# Fitting a minibinder to a halobacterial UPF0033 domain

How does one small protein satisfy a surface with two kinds of chemistry? Our target is a UPF0033 domain-containing protein from Halobacteria. Part of its site is made of prolines, a cysteine, a tyrosine and aliphatic side chains, which offer shape and nonpolar contact. Beside them lie arginines and a lysine, which are costly to pull out of water without a polar partner.

Here is the target: MPRVDVRGEICPRPALIVRQALADLDTGEILIVRGDYPPAEENLRRMCTKHGIDVTATETTAEADEFELKLQVTEMASLSEA

And here is our starting binder, a helical protein of 88 residues: SEEERDAIAFVAILKDDDKPKALVKAHLPYQVKREAGGKKPSESLLDIHADQFLETLEKVDANDPEEAEKAYEMFQNMIDELVKEAKQ

The predicted pose of the binder on its target:
Amino acid sequence: MPRVDVRGEICPRPALIVRQALADLDTGEILIVRGDYPPAEENLRRMCTKHGIDVTATETTAEADEFELKLQVTEMASLSEA
Amino acid sequence: SEEERDAIAFVAILKDDDKPKALVKAHLPYQVKREAGGKKPSESLLDIHADQFLETLEKVDANDPEEAEKAYEMFQNMIDELVKEAKQ
Repeated sequence: MPRVDVRGEICPRPALIVRQALADLDTGEILIVRGDYPPAEENLRRMCTKHGIDVTATETTAEADEFELKLQVTEMASLSEA
Repeated sequence: SEEERDAIAFVAILKDDDKPKALVKAHLPYQVKREAGGKKPSESLLDIHADQFLETLEKVDANDPEEAEKAYEMFQNMIDELVKEAKQ
């Protein structure tokens, strides 16, 4: 499973990086995203849900601001800028 | 340039989001906290500044680099203003 690390990045770079990585994936493939900026998590969740990407948060034992998302491309995915 | 790319992406991301005011209001405390030594701006000021910014953003052409850079600069100036207010 491909992984991207967007820790240390702030808007707009987490979303830009993740959109580029998702564009390389086929239906059913999964991208793991690690970040440390809660507004980026908010943006990623809504962007992915809107565009047909299933979002699941995974538990982390790291700092409170850190997050890890499992993004799965569905048949309904619609990222136009890919 | 990276600044142009980031500004265009910034505007595009905000215009794509279904809850852009919530997204702006999520960013502001984190940016202000870093620059104001951990102090927080009031919720009412965040709300006012977020509304004002979004009214301007609605008029921005996301594909025009010059307009996108001006919007990005305006966002940064808003953060600076909120930092000043938080330090009072």

Every structure and outcome we will see is computed, not measured. The binder presents helix 1, helix 2 and the loop between them to the target. Each step makes several mutations in the best binder so far, which we call the reference.

## 1. H27Q+Y30W+Y72M

We begin on helix 2. The binder's H27 rests against the target's C11, Y37 and P39, hydrogen-bonding to Y37, while its Y30 covers target residues Y37 to P39. Y72, on helix 4, only grazes the site.

Modelled with the target, this variant is seemingly a weaker binder, so we keep the starting design. It has no reliable pose, and we cannot tell which mutation is responsible.

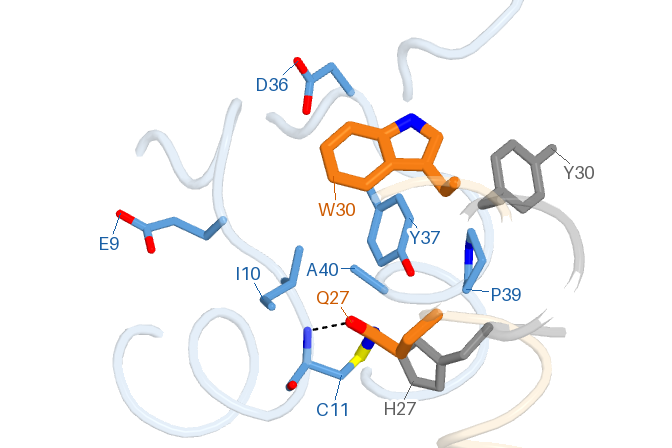
Y30W and H27Q near target I10, C11, Y37 and P39, with old side chains gray, new ones orange and target residues blue. These views use one predicted model apiece and draw its polar contacts as dashes; the description keeps to bonds found in a majority of the models.

## 2. D6Y+I13K

On helix 1, D6 and I13 both touch the target's P12, and I13 also reaches its A15.

These mutations may render the binder far less potent, the prediction says, and we drop them. No dependable pose emerges. Lysine brings a charge to a nonpolar contact, a likely cost, though the bulky tyrosine could also matter.

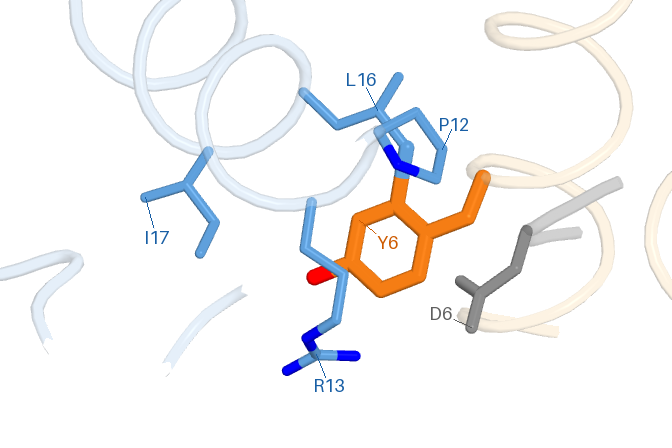
D6Y beside target P12, R13 and L16.

## 3. F10Q+L23I+Y30M

The binder's F10 lies against target C11 and P12. On helix 2, L23 meets the target's N43, and Y30 covers its Y37, P38 and P39.

Predicted binding is far worse than that of the reference, which stays. The placement is uncertain, but notice that we lose aromatic rings next to prolines, a pairing that usually stacks well.

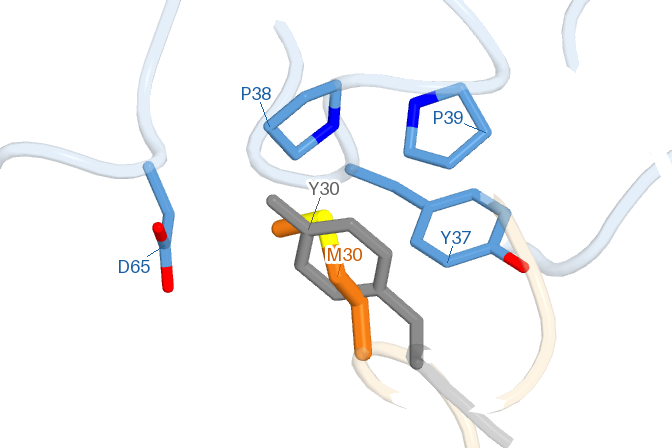
Y30M near target Y37, P38 and P39.

## 4. Q31H+R34K+E81T

Q31, on helix 2, hydrogen-bonds to the target's Y37. The binder's R34 brushes target I10, and E81 on helix 4 makes no lasting contact.

The binder is now expected to bind less tightly, so the reference stands. Without a trustworthy pose, the contacts offer no explanation.

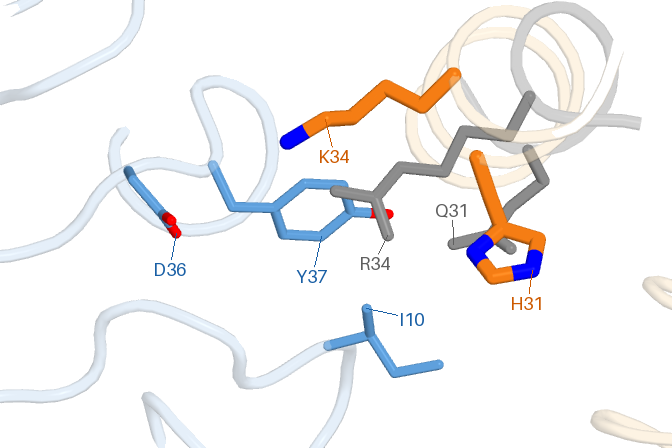
Q31H and R34K near target I10, D36 and Y37.

## 5. D18T+H27Q+Q31H

In the loop, D18 forms a salt bridge with the target's K50. The binder's H27 and Q31 each hydrogen-bond to target Y37.

The modelled interface is plausibly more stable, and this becomes our reference. T18 leans on target K50. Q27 gives up its hydrogen bond but stays against target C11 and P39, while H31 retains the bond to Y37 and adds contact with target I10. The binder's D17 also gains a hydrogen bond to target N43. Both helix 2 mutations appeared in losing combinations, so company evidently matters.

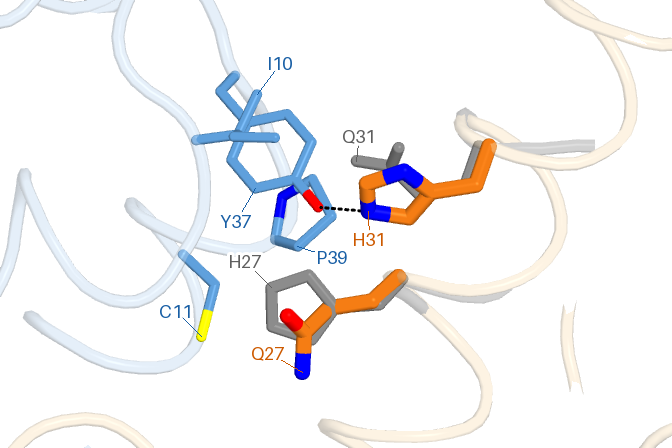
H27Q and Q31H near target I10, C11, Y37 and P39.

## 6. A9T+D16Y+Y30H

A9, on helix 1, nestles against target P12 and L16. At that helix's end, D16 forms salt bridges with target R19 and K50 and hydrogen bonds with K50 and H51. Y30 still covers the target's P38 and P39.

This combination greatly impairs predicted binding, and we discard it. The pose is unresolved. Tyrosine cannot reproduce the charge pairing of D16, which seems the likeliest loss.

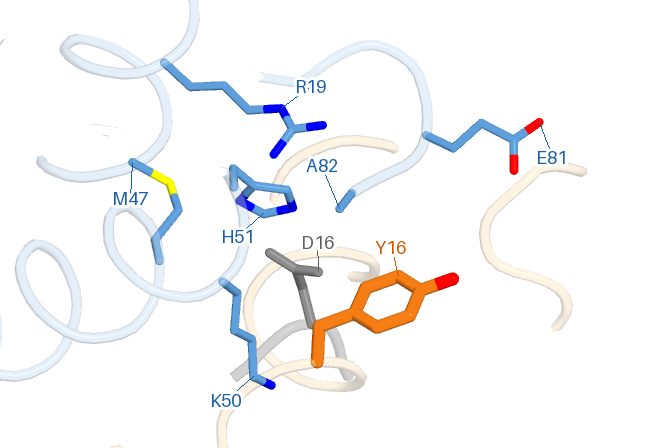
D16Y near target R19, M47, K50 and H51.

## 7. D16R+D17L

The binder's D16 pairs with target R19 and K50. Its loop neighbour D17 pairs with target R46 and hydrogen-bonds to N43.

In the model this is seemingly a much weaker binder, with no settled pose, and the reference holds. Facing a positive patch, we reverse one negative charge and erase another, so repulsion is a reasonable guess.

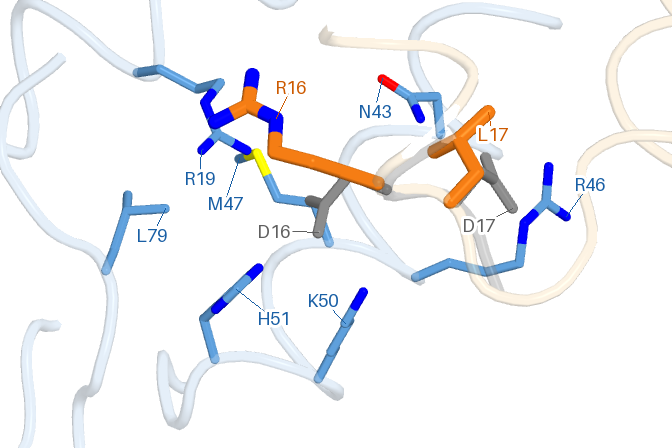
D16R and D17L, laid onto the reference pose, near target R19, N43, R46 and K50.

## 8. D6N+D17I+L23A

Here D6 only skims target P12, R13 and L16. D17 holds the target's N43 and R46, and L23 touches its P39 and N43.

The predicted effect is a far less potent binder, which we set aside. It cannot be placed with confidence. Isoleucine offers neither charge nor a side-chain hydrogen bond, and alanine may leave a gap.

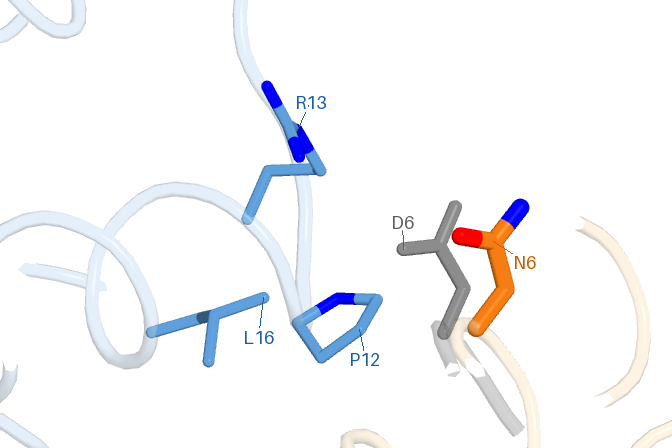
D6N, laid onto the reference pose, near target P12, R13 and L16.

## 9. R5E+D17T

R5, on helix 1, has no persistent contact in this reference. D17 bonds to target N43 and R46.

Computed binding falls far below that of the reference, which we keep. Again the pose is unclear. With R5 contributing so little directly, suspicion falls on D17T: threonine is polar, but cannot form a salt bridge.

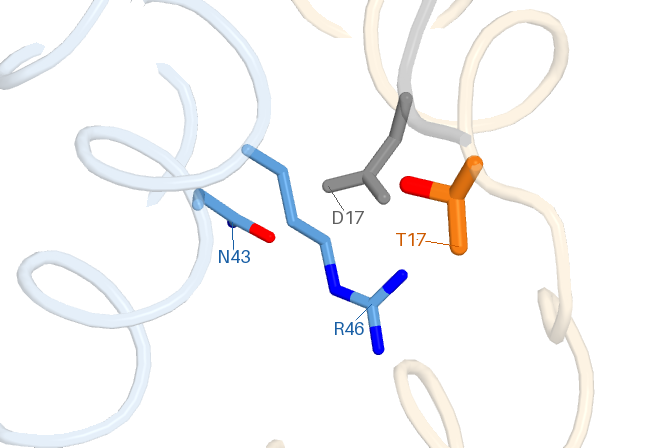
D17T near target N43 and R46.

## 10. I13T+T18D+D64N

The binder's I13 sits against target P12 and A15, and T18 against target K50. D64 lies in a loop without steady target contact.

We expect this variant to bind about as tightly, and the reference is unchanged. D18 recovers its salt bridge to target K50, but D16 no longer nestles against that lysine, and T13 only grazes the target. Gains and losses may simply cancel.

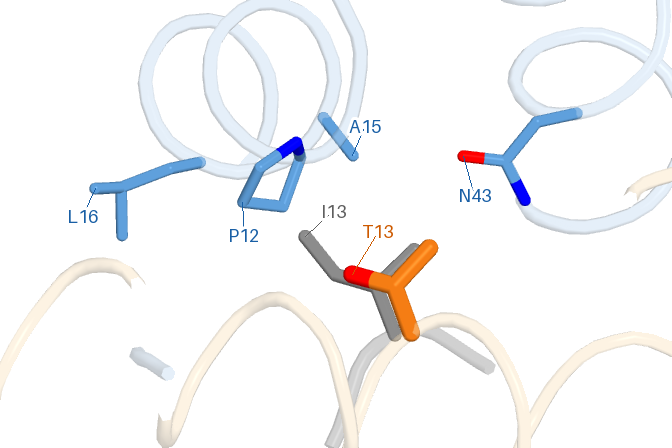
I13T near target P12, A15, L16 and N43.

## 11. D6E+T18D+K19G

D6 makes glancing contact around the target's R13. In the loop, T18 touches target K50, and K19 lies along target R46.

The predicted interface is plausibly less stable, so we pass. E6 does form a salt bridge with target R13, but the binder shifts. D18 and G19 make no steady contact, and D16 loses its salt bridge to target R19 and its backbone hydrogen bond to K50. The new ion pair seems too little compensation.

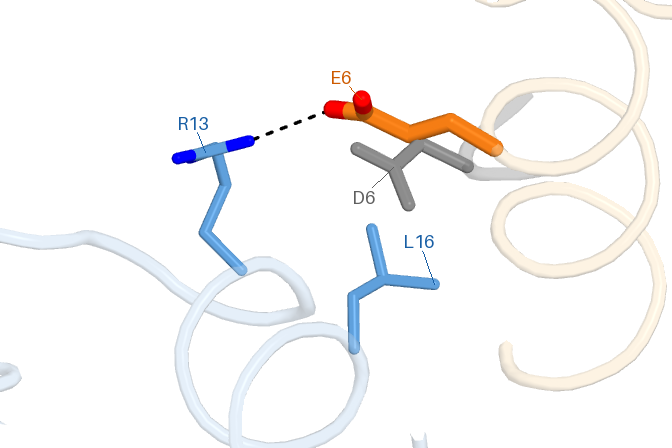
D6E near target R13 and L16, with the old binder laid onto the new pose.

## 12. F10I+D17W+Y72F

F10 rests on the target's P12, D17 engages its N43 and R46, and Y72 lightly touches its C11 and P12.

Together these mutations sharply impair modelled binding, and none is kept. We get no credible pose. Tryptophan can stack with arginine, but here that seems a poor substitute for a carboxylate; losing the F10 ring may hurt too.

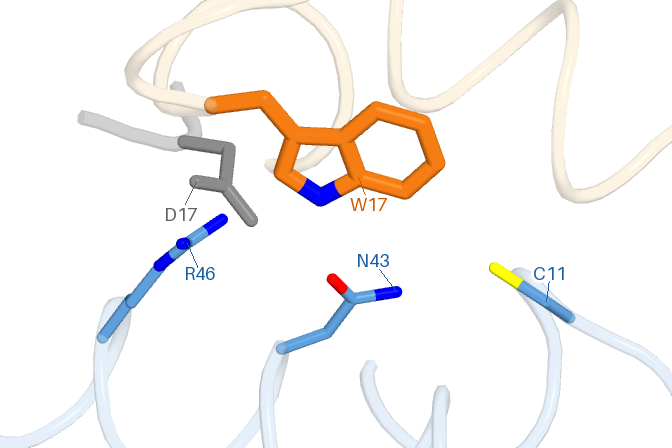
D17W near target C11, N43 and R46.

## 13. T18W+H31V

T18 lies against the target's K50. H31 touches target I10 and hydrogen-bonds to Y37.

Modelled in complex, the variant is seemingly a far weaker binder, and the reference remains. Its position is uncertain. Valine cannot make the side-chain hydrogen bond, and tryptophan may crowd the loop.

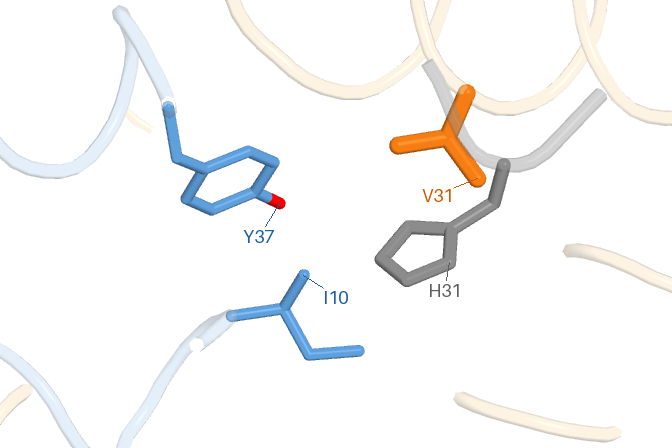
H31V, laid onto the reference pose, near target I10 and Y37.

## 14. F10W+T18E+H31W

Now we enlarge F10, which meets target P12; T18, which meets target K50; and H31, which meets target I10 and Y37.

By prediction, this may leave the binder far less potent, so we reject it. No convincing pose is found. Perhaps the larger side chains do not fit, even though glutamate's charge should suit a lysine.

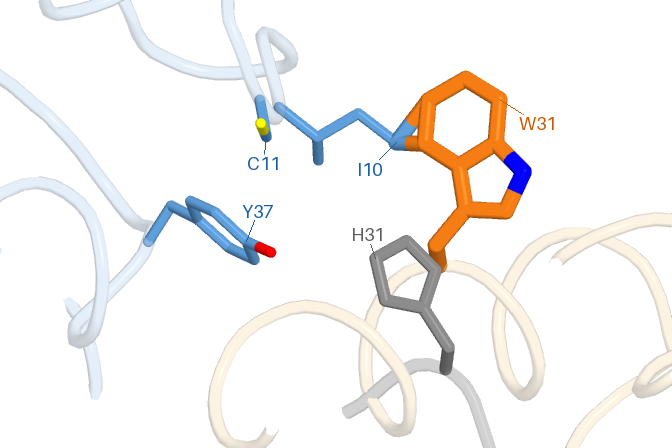
H31W near target I10, C11 and Y37.

## 15. A9V+D16E+D17N

These are chemically conservative mutations. A9 touches target P12 and L16, D16 pairs with target R19 and K50, and D17 with target R46.

Predicted binding is far worse than the reference's, and we keep none of them. The pose is undetermined. Glutamate preserves charge but changes reach, asparagine preserves shape but loses charge, and valine adds bulk. Any of these could be the cause.

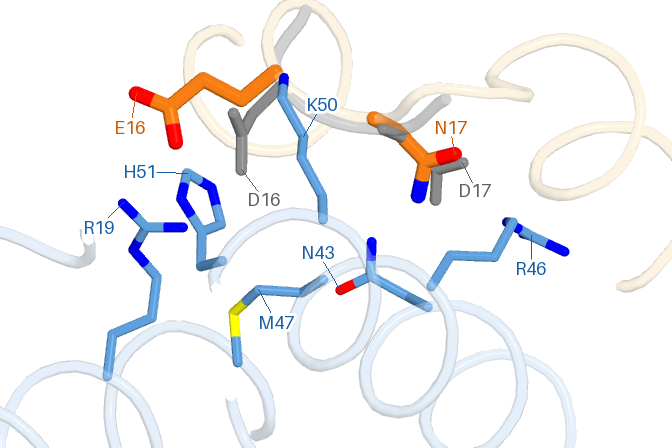
D16E and D17N, laid onto the reference pose, near target R19, N43, R46 and K50.

## 16. L23N+Y30W

Back on helix 2, L23 touches target P39 and N43, and Y30 spans target Y37, P38 and P39.

With these mutations the binder is expected to bind more tightly, and it becomes the reference. W30 reaches target I10 as well as Y37 and P39, while N23 only brushes target N43 and R46. The binder's Q27 gains a hydrogen bond to target Y37, and H31 settles against that ring. The broader indole plausibly helps, although asparagine may contribute and Y30W lost in different company in step 1.

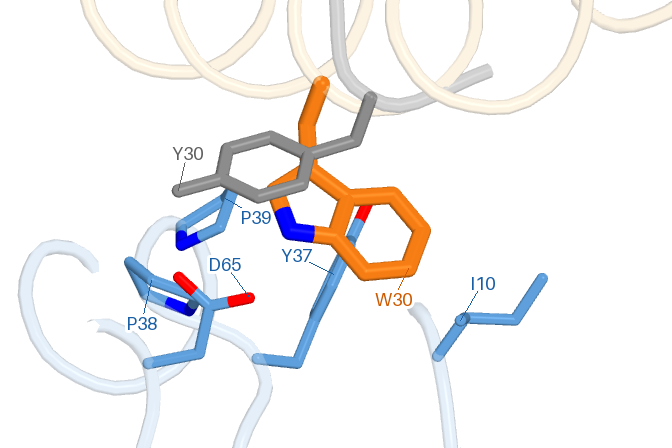
Y30W near target I10, Y37, P38, P39 and D65.

## 17. I13V+K19D+S44A

I13 now contacts target P12, A15, L16 and R19. The binder's K19 lies against target R46, and S44, on helix 3, has no regular contact.

The computed interface is plausibly more stable, and we carry all three mutations forward. V13 keeps target P12 and A15, and D19 stays against target R46. Elsewhere, F10 regains target C11 and W30 hydrogen-bonds to target D65. Removing a positive charge beside an arginine probably helps, though no new salt bridge appears, and valine may allow closer seating.

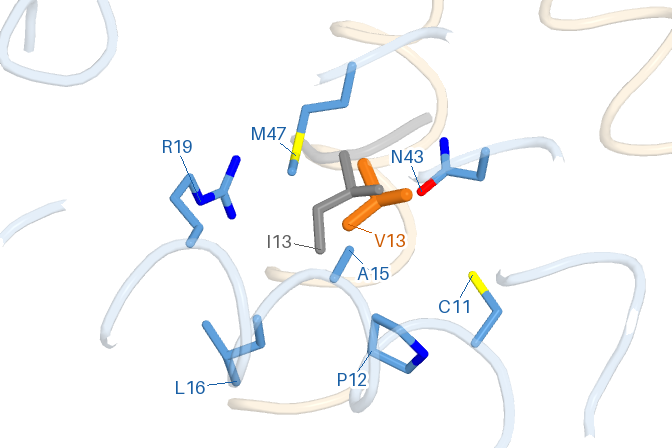
I13V near target C11, P12, A15, L16 and R19.

## 18. D6L+T18G+N23T

In this reference, D6 touches target P12 and forms a salt bridge with R13. T18 leans on target K50, and N23 skims target N43 and R46.

These mutations greatly impair predicted binding, so the reference stays. L6 contacts target P12 and R13, and T23 hydrogen-bonds to target R46. But G18 leaves target K50, D17 fits less closely against target R46, and Q27 loses target C11 and its bond to Y37. Glycine may loosen the loop, though we cannot separate the effects.

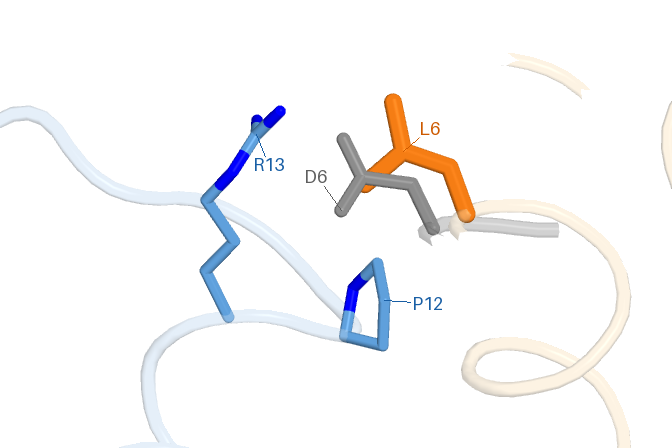
D6L beside target P12 and R13.

## 19. D6T+A12R+P29R

D6 again starts against target P12, paired with R13. The binder's A12 on helix 1 and P29 on helix 2 have no steady target contact.

Modelled with the target, this is seemingly a stronger binder, and we adopt it. T6 keeps target P12 but gives up the salt bridge, and neither new arginine engages the target consistently. V13 gains target C11, and W30 regains target P38. The contacts explain this only partly; replacing proline might let helix 2 sit better.

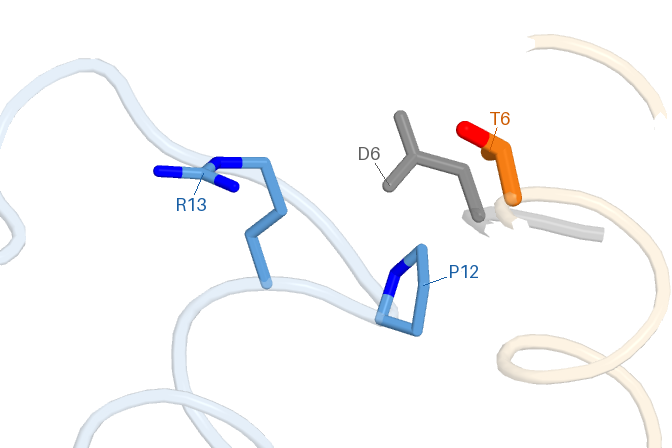
D6T beside target P12 and R13.

## What this target wants

The step 19 design is the best overall, with a confidently modelled interface and far better predicted binding than the start.

Its sequence is: SEEERTAIAFVRVLKDDTDPKANVKAQLRWHVKREAGGKKPSEALLDIHADQFLETLEKVDANDPEEAEKAYEMFQNMIDELVKEAKQ

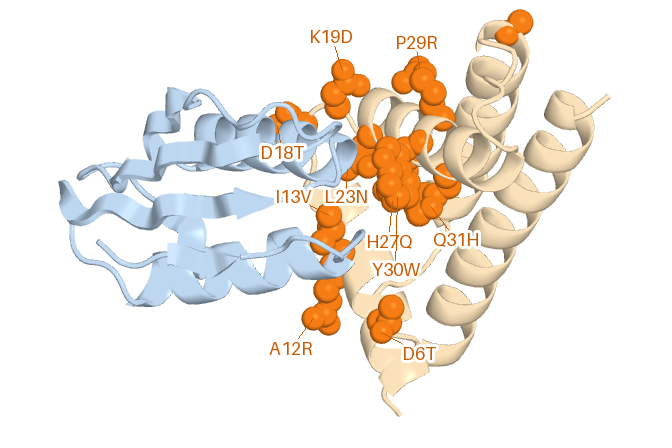
The final complex, with the target pale blue, the binder pale orange and side chains that differ from the start as orange spheres.

Since mutations always came in groups, each preference here is an inference. Against the target's basic patch, the predictions favor aspartates at binder positions 16 and 17, pairing with target R19, K50 and R46. Every variant that replaces either fares far worse. Next door, they favor threonine or aspartate at 18, and aspartate at 19.

Around the target's C11, P12 and A15, they favor close nonpolar contact from the binder's A9, F10 and V13, with threonine at 6. Around the target's I10, Y37 and P39, they favor A26, a broad aromatic W30, and Q27 and H31 as hydrogen-bond partners for Y37.

They argue against lysine at binder position 13, larger residues at 9, glycine in the contact loop, and tryptophan at 10, 17, 18 or 31. They also warn against chasing a salt bridge to the target's R13 at the expense of the contacts made by D16 and D17.